The site on this AraC family transcriptional regulator from Fluviispira poses a problem of mixed chemistry. Tryptophan, tyrosine and phenylalanine rings lie among asparagines and charged side chains, spread over helices, strands and loops. A partner has to cover nonpolar surface while leaving polar groups with water or hydrogen bonds. Every structure and change in binding described here is a model's prediction, presumably reasonable but never measured.

Target sequence: MNVIEMKTPKFLVGIETRTQNSLEIKGEGKIPALWNQFFNFFKIDKKISSDIYAIYSNYESDENGQYDYFIGYEIANPDKYLNGDSYVVKQIEVGTYSVISPINKISENVAYSTWQKIWRMNAKQLGGERLFHTDFEVYTNDKKNGQQSLVNIYLSLKK

Starting nanobody sequence: QVQLVQSGGGLVQAGGSLRLSCAASVRISGAFILGWYRQAPGKQRELVADILGDGTTNYADSGKGRFTISRDNAKNTVYLQMNRLKPEDTAVYYCHAGGIGLSPLDAWGQGTQVTVSS

Modelled complex:
Amino acid sequence: MNVIEMKTPKFLVGIETRTQNSLEIKGEGKIPALWNQFFNFFKIDKKISSDIYAIYSNYESDENGQYDYFIGYEIANPDKYLNGDSYVVKQIEVGTYSVISPINKISENVAYSTWQKIWRMNAKQLGGERLFHTDFEVYTNDKKNGQQSLVNIYLSLKK
Amino acid sequence: QVQLVQSGGGLVQAGGSLRLSCAASVRISGAFILGWYRQAPGKQRELVADILGDGTTNYADSGKGRFTISRDNAKNTVYLQMNRLKPEDTAVYYCHAGGIGLSPLDAWGQGTQVTVSS
């Protein structure tokens, strides 16, 4: 676990749905369909990197309520996409974030298992109290040093 | 529920090639990370290769340059092409389908033996 300060906002373009953890955990959720839509139909020309961002926002309450789930890429100029019919523009705000990295495991979905770990952590273990504003996952396919596909999870914290 | 059925494998001489296949009971397009793992006797199961819905691949060092993972979404199938096989590649090979994000999917194939003789 590592606490960082996000000093400049990030702007992203992607696709979005609204869901809740109780549906996702029992396999009746919307996240798998959104990933399928993303890989099959989502295309943009100018992205900052090939990293894929999944963003949790508009929390109804905490991890037990509804939220918006977004999948997309970081971009430099969001104005080009503000009037798009099929695309959503998102912002990751400046602020304090806890960065949770998974331990590589042979048999598990690393994002899912990492969230299960997060849900059992208290504020001391996280490095602060969760804000439930904008949380996100960064999927990096950089294979430097033979690393597997990695996901890091960023949790917004209260100051 | 996702069921994964493997085929291929068997006995091959060092330097030879094998192609492993794994067919899914349901559509396996972009919702899954598909991978191949192996387990030699007395060792922990280890990643060999995985592939994302967009075709992005990742390879463990042990098979890098010799092994190629691919997927055919029309046939709901993932493949591992293994070339220049070595005796140390001898193991049970497992295909795996994992969910992305908060999906609980974690499905394994039945395993297939690969034996590389010197």

Numbering runs sequentially along each chain, without an antibody scheme. At the start, the binder's CDR3 sets I100 and L102 against the target's aromatic rings, flanked by CDR1 and CDR2. Each design is compared with its parent, the best design so far.

## Design 1: A31L

With A31L, computed binding goes down sharply. The parent's A31, in CDR1, rests on target P32, but the mutant has no reliable placement. A branched, nonpolar side chain may fit poorly here, and alanine stays.

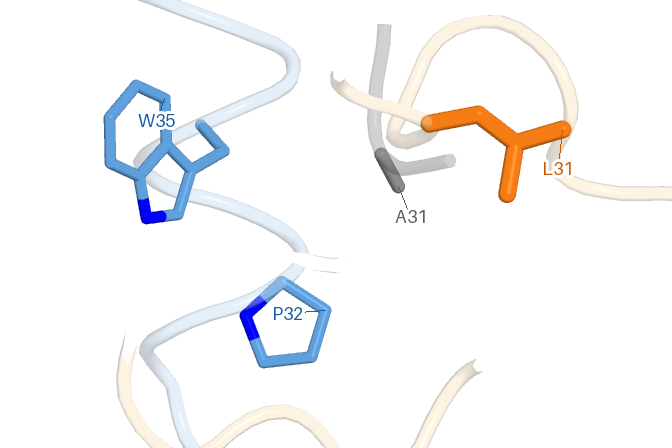
A31L near target P32 and W35, with the old side chain gray, the new one orange and target residues blue. Here and below, any dashes link polar atoms that lie close in one sampled model; the discussion ignores those that don't recur across predictions.

## Design 2: A31Q

A31Q ranks better and becomes the parent. Glutamine keeps the contact with target P32. Elsewhere, binder S29 gains a hydrogen bond to target N40 and binder L105 reaches P32, while binder I100 leaves target F39. Position 31 evidently accepts a longer side chain, perhaps provided it is flexible and polar.

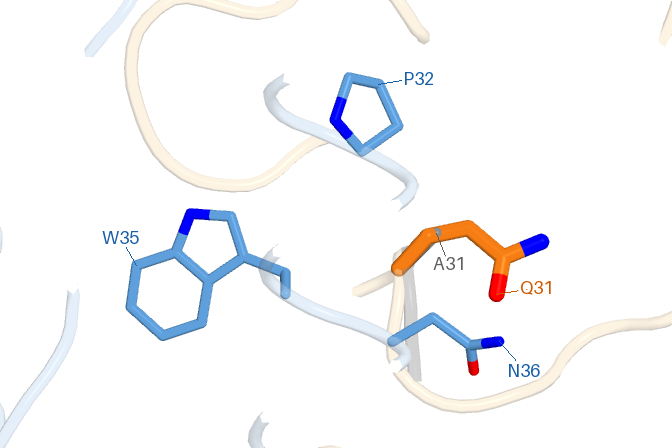
A31Q beside target P32, W35 and N36.

## Design 3: L102G and L105P

Together, L102G and L105P are predicted to diminish binding greatly, and both are dropped. In the parent's CDR3, L102 lies against target Y56, Y112, W115 and W119, and L105 against target P32. No dependable complex emerges for the mutant. Glycine removes nonpolar surface and proline restricts the backbone, so either could be responsible.

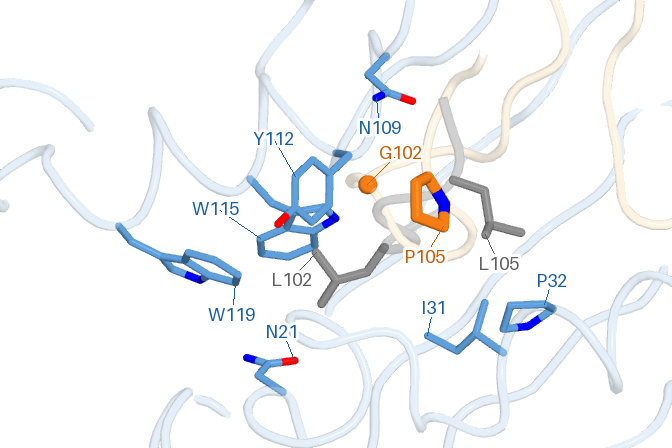
L102G and L105P laid onto the parent's pose, with target residues including P32, Y112, W115 and W119.

## Design 4: G99L

The G99L mutant is expected to be a far weaker binder, so glycine remains. This CDR3 residue only grazes target N109 in the parent, and the mutant's position is uncertain. Contacts do not explain the loss, though the loop may need glycine's small size or backbone freedom.

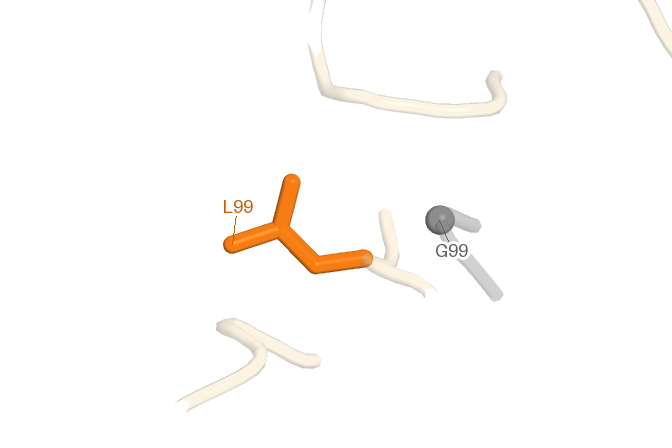
G99L, with no target residue close enough to be drawn.

## Design 5: I100T, L102E and L105Y

The combination of I100T, L102E and L105Y ranks far worse and is discarded. It alters three nonpolar contacts, including that of binder I100 with target W35 and Y139, and yields no trustworthy arrangement. Burying glutamate among the aromatic rings is a plausible cost, but its effect cannot be separated from the others.

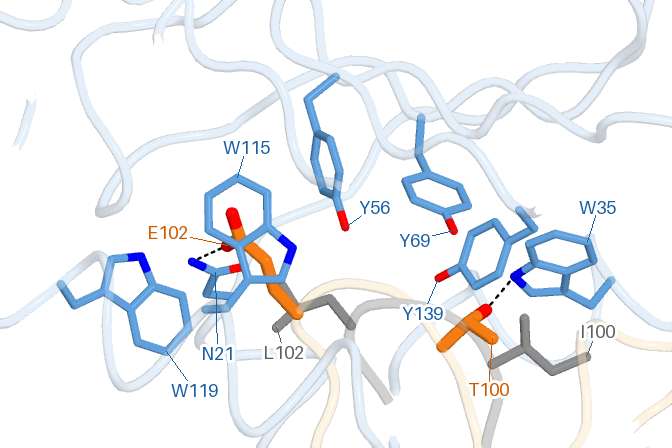
L102E and I100T among target residues including W35, Y56, W115, W119 and Y139.

## Design 6: G53A and G99L

Pairing G53A with G99L sends computed binding far down, leaving the parent unchanged. Binder G53, in CDR2, only brushes target F39, and the mutant cannot be placed with confidence. G99L alone is enough for a large loss, so this shows only that G53A does not rescue it.

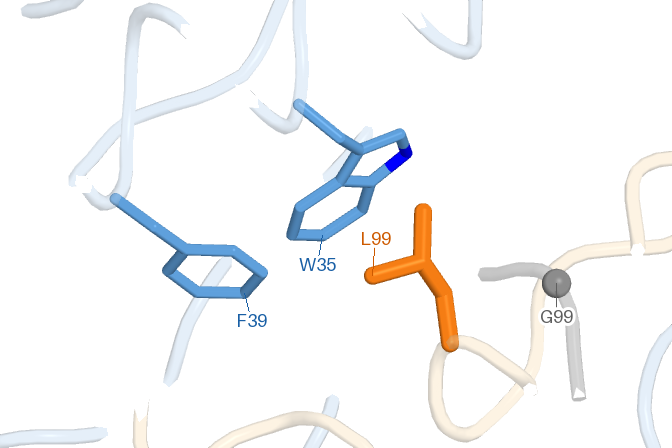
G99L with target W35 and F39.

## Design 7: L105I

L105I leaves predicted binding about level and is not adopted. Either isomer touches target P32, suggesting some tolerance of shape. New contacts from binder N58 to target Q147 and from binder P104 to target E24 bring no evident advantage.

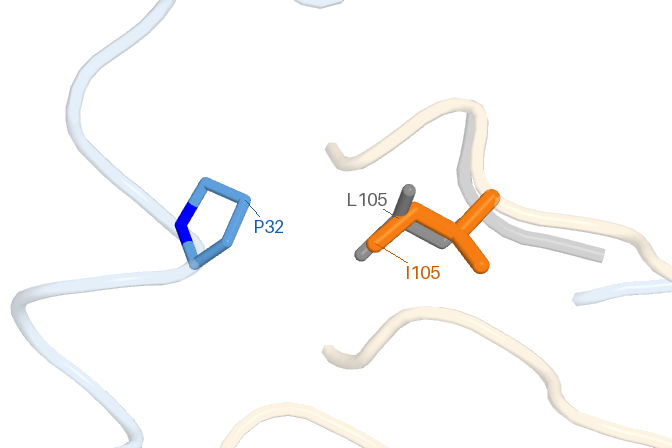
L105I beside target P32.

## Design 8: G30H, G98W and L105Y

With G30H, G98W and L105Y, the nanobody is expected to bind much more weakly, and the parent stands. The backbone of binder G30 originally hydrogen-bonds to target N36, whereas binder G98 has no steady partner. The mutant's contacts are uncertain. Replacing two glycines with rings could distort the loops, although the tyrosine may also contribute.

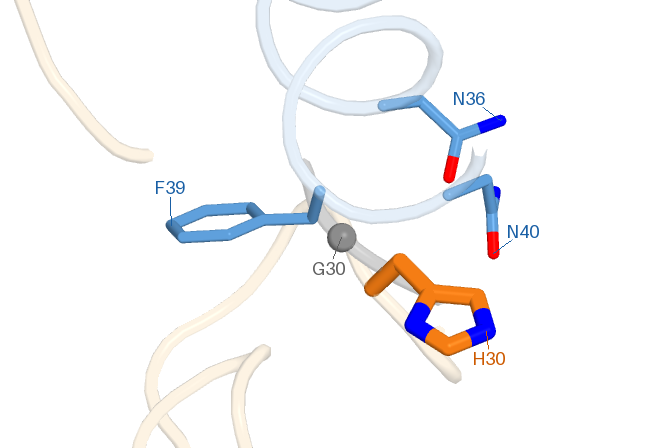
G30H near target N36, F39 and N40.

## Design 9: S29V and G30S

Computed binding falls steeply with S29V and G30S, and neither is kept. The parent's S29 hydrogen-bonds to target N36 and N40. Valine lacks its hydroxyl, and serine at binder position 30 might disturb the backbone bond to N36. Without a credible mutant complex, both explanations are tentative.

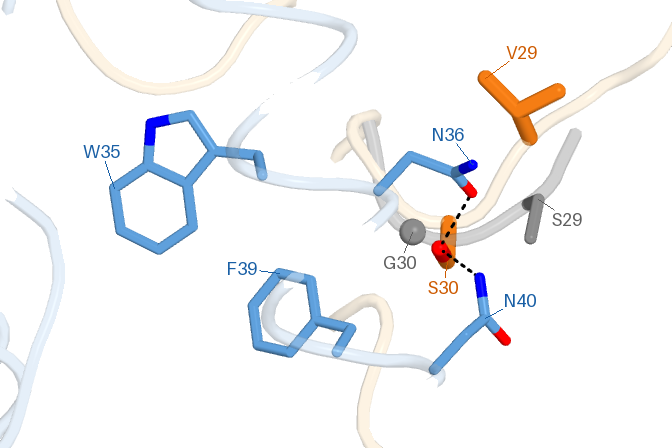
G30S and S29V with target W35, N36, F39 and N40.

## Design 10: G99D

G99D ranks far worse and is set aside. The parent's glycine makes only a glancing contact with target N109, yet the mutant finds no convincing placement. Since both a nonpolar and a charged replacement fare badly, crowding or backbone strain seems likelier than a problem of polarity.

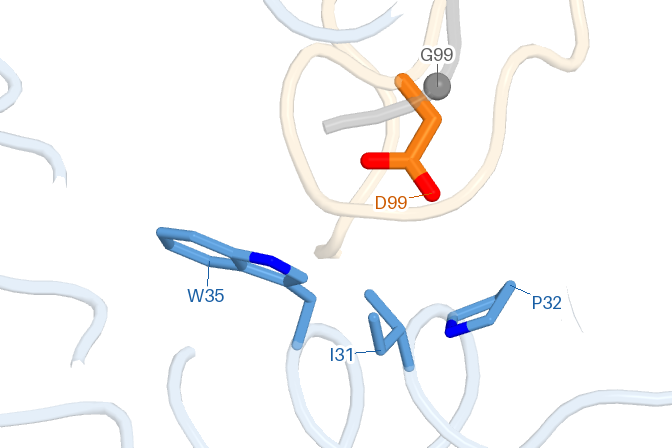
G99D laid onto the parent's pose, near target I31, P32 and W35.

## Design 11: D54N, N58I and I100Y

D54N, N58I and I100Y are together predicted to boost binding, making this the new parent. Binder Y100 keeps target W35 and Y139 and adds F39, as a broad ring among other rings plausibly can. In CDR2, N54 stays on target F39, while position 58 trades target K143 for N141 and L150. Binder I33 and L52 also close around L150, forming a nonpolar patch.

Binder G101 gains a hydrogen bond between its backbone and that of target Y112. In exchange, binder L102 leaves Y112 and binder S29 loses its bond to target N40. The predicted gain belongs to the three mutations jointly.

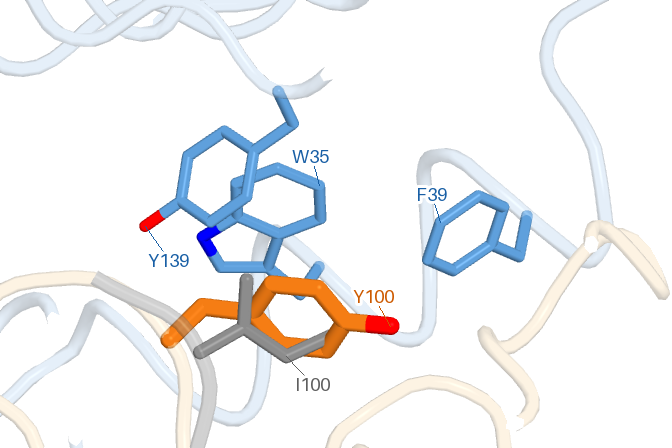
I100Y with target W35, F39 and Y139.

## Design 12: L52R, G53R and L102I

A much weaker binder is expected from L52R, G53R and L102I, so none is carried forward. Some contacts grow: binder R53 hydrogen-bonds to target N40, and binder I102 adds target N21, Y56 and Y112 to the two tryptophans. However, binder R52 scarcely reaches target L150 and binder I33 loses it. Binder N54 also leaves target F39, and the backbone bond from binder G99 to target N109 disappears. Two adjacent arginines may disrupt the nonpolar patch, though no mutation is isolated.

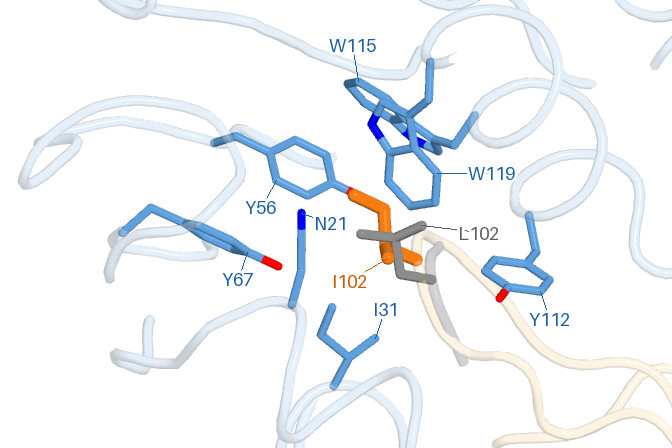
L102I among target residues including N21, Y56, Y112, W115 and W119.

## Design 13: N54T, G101A and D106E

With N54T, G101A and D106E, computed binding goes down and the parent is retained. Binder T54 still meets target F39. Binder A101 preserves the backbone bonds to target Y112 and Y139 while adding contacts with target I31 and Y69, and binder E106 merely skims target E108 and N109. These contacts do not account for the decline.

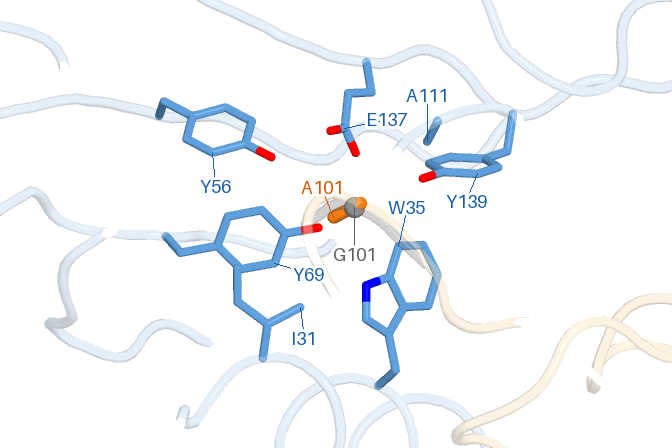
G101A with target residues including I31, W35, Y69 and Y139.

## Design 14: Y100N

Y100N is predicted to diminish binding greatly, so tyrosine stays. Asparagine retains target W35 but loses F39 and Y139. The bond from binder G101 to target Y112 also goes, as does the contact of binder I33 with target L150, although binder L102 regains Y112. This single mutation suggests that the large side chain both covers the aromatic surface and helps seat its neighbours.

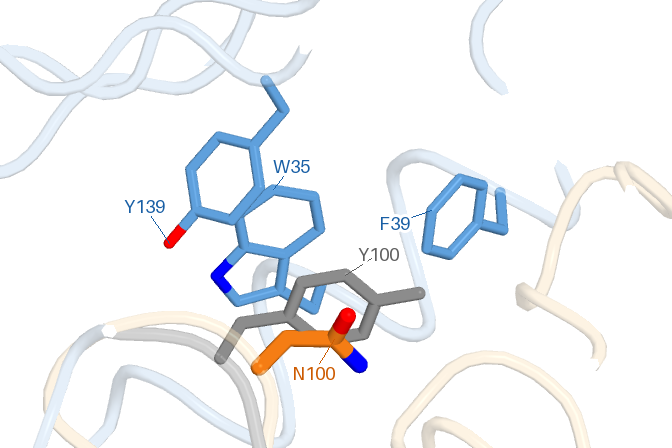
Y100N beside target W35, F39 and Y139.

## Design 15: S29D and L102V

The design carrying S29D and L102V ranks better, and both mutations are kept. Binder D29 lies against target N36, which serine hardly reaches in the parent. Binder V102 holds target W115 and W119, adds E24 and Y56, and forms a backbone hydrogen bond to Y56. Binder G99 loses its bond to target N109, and binder P104 leaves target G27. The shorter valine may let the loop settle more closely, but either mutation could supply the gain.

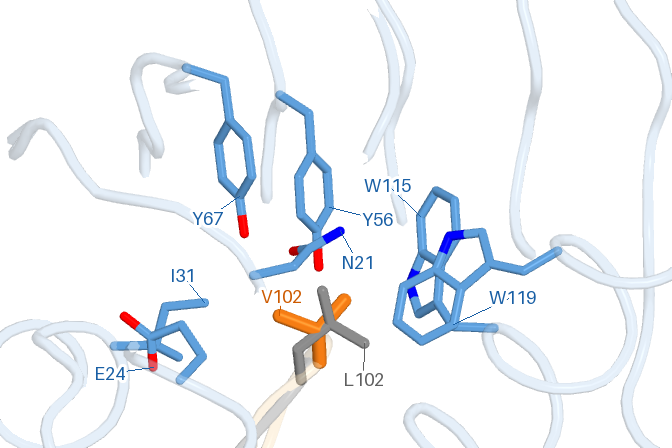
L102V among target residues including E24, Y56, W115 and W119.

## What the target asks of a binder

Design 15 is the best overall, carrying S29D, A31Q, D54N, N58I, I100Y and L102V. It ranks far better than the start, and its interface is predicted with confidence.

Final sequence: QVQLVQSGGGLVQAGGSLRLSCAASVRIDGQFILGWYRQAPGKQRELVADILGNGTTIYADSGKGRFTISRDNAKNTVYLQMNRLKPEDTAVYYCHAGGYGVSPLDAWGQGTQVTVSS

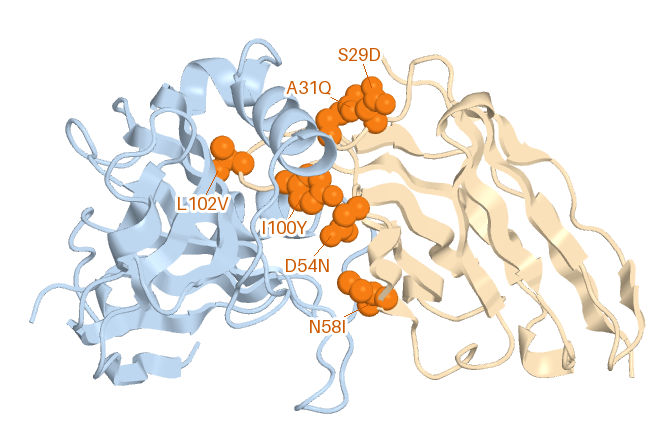
The final complex, with the target pale blue, the binder pale orange and side chains that differ from the start as orange spheres.

The predictions favor a CDR3 that fits the target's aromatic surface closely. Binder position 100 suits a large ring against target W35, F39 and Y139, and position 102 a compact aliphatic side chain against target Y56, W115 and W119. Between them, G101 supplies backbone hydrogen bonds. Glycine is preferred at binder position 99, and leucine or isoleucine serves at 105, against target P32.

Around this core, the favored binder gathers nonpolar I33, L52 and I58 on target L150. Its CDR1 has polar side chains at 29 and 31, with G30 bonding through its backbone to target N36.

The clearest things to avoid in the binder are leucine at 31, leucine or aspartate at 99, and asparagine at 100. Combined mutations argue more tentatively against glycine or charge at 102, arginines at 52 and 53, and replacing the glycines at 30, 98 and 101.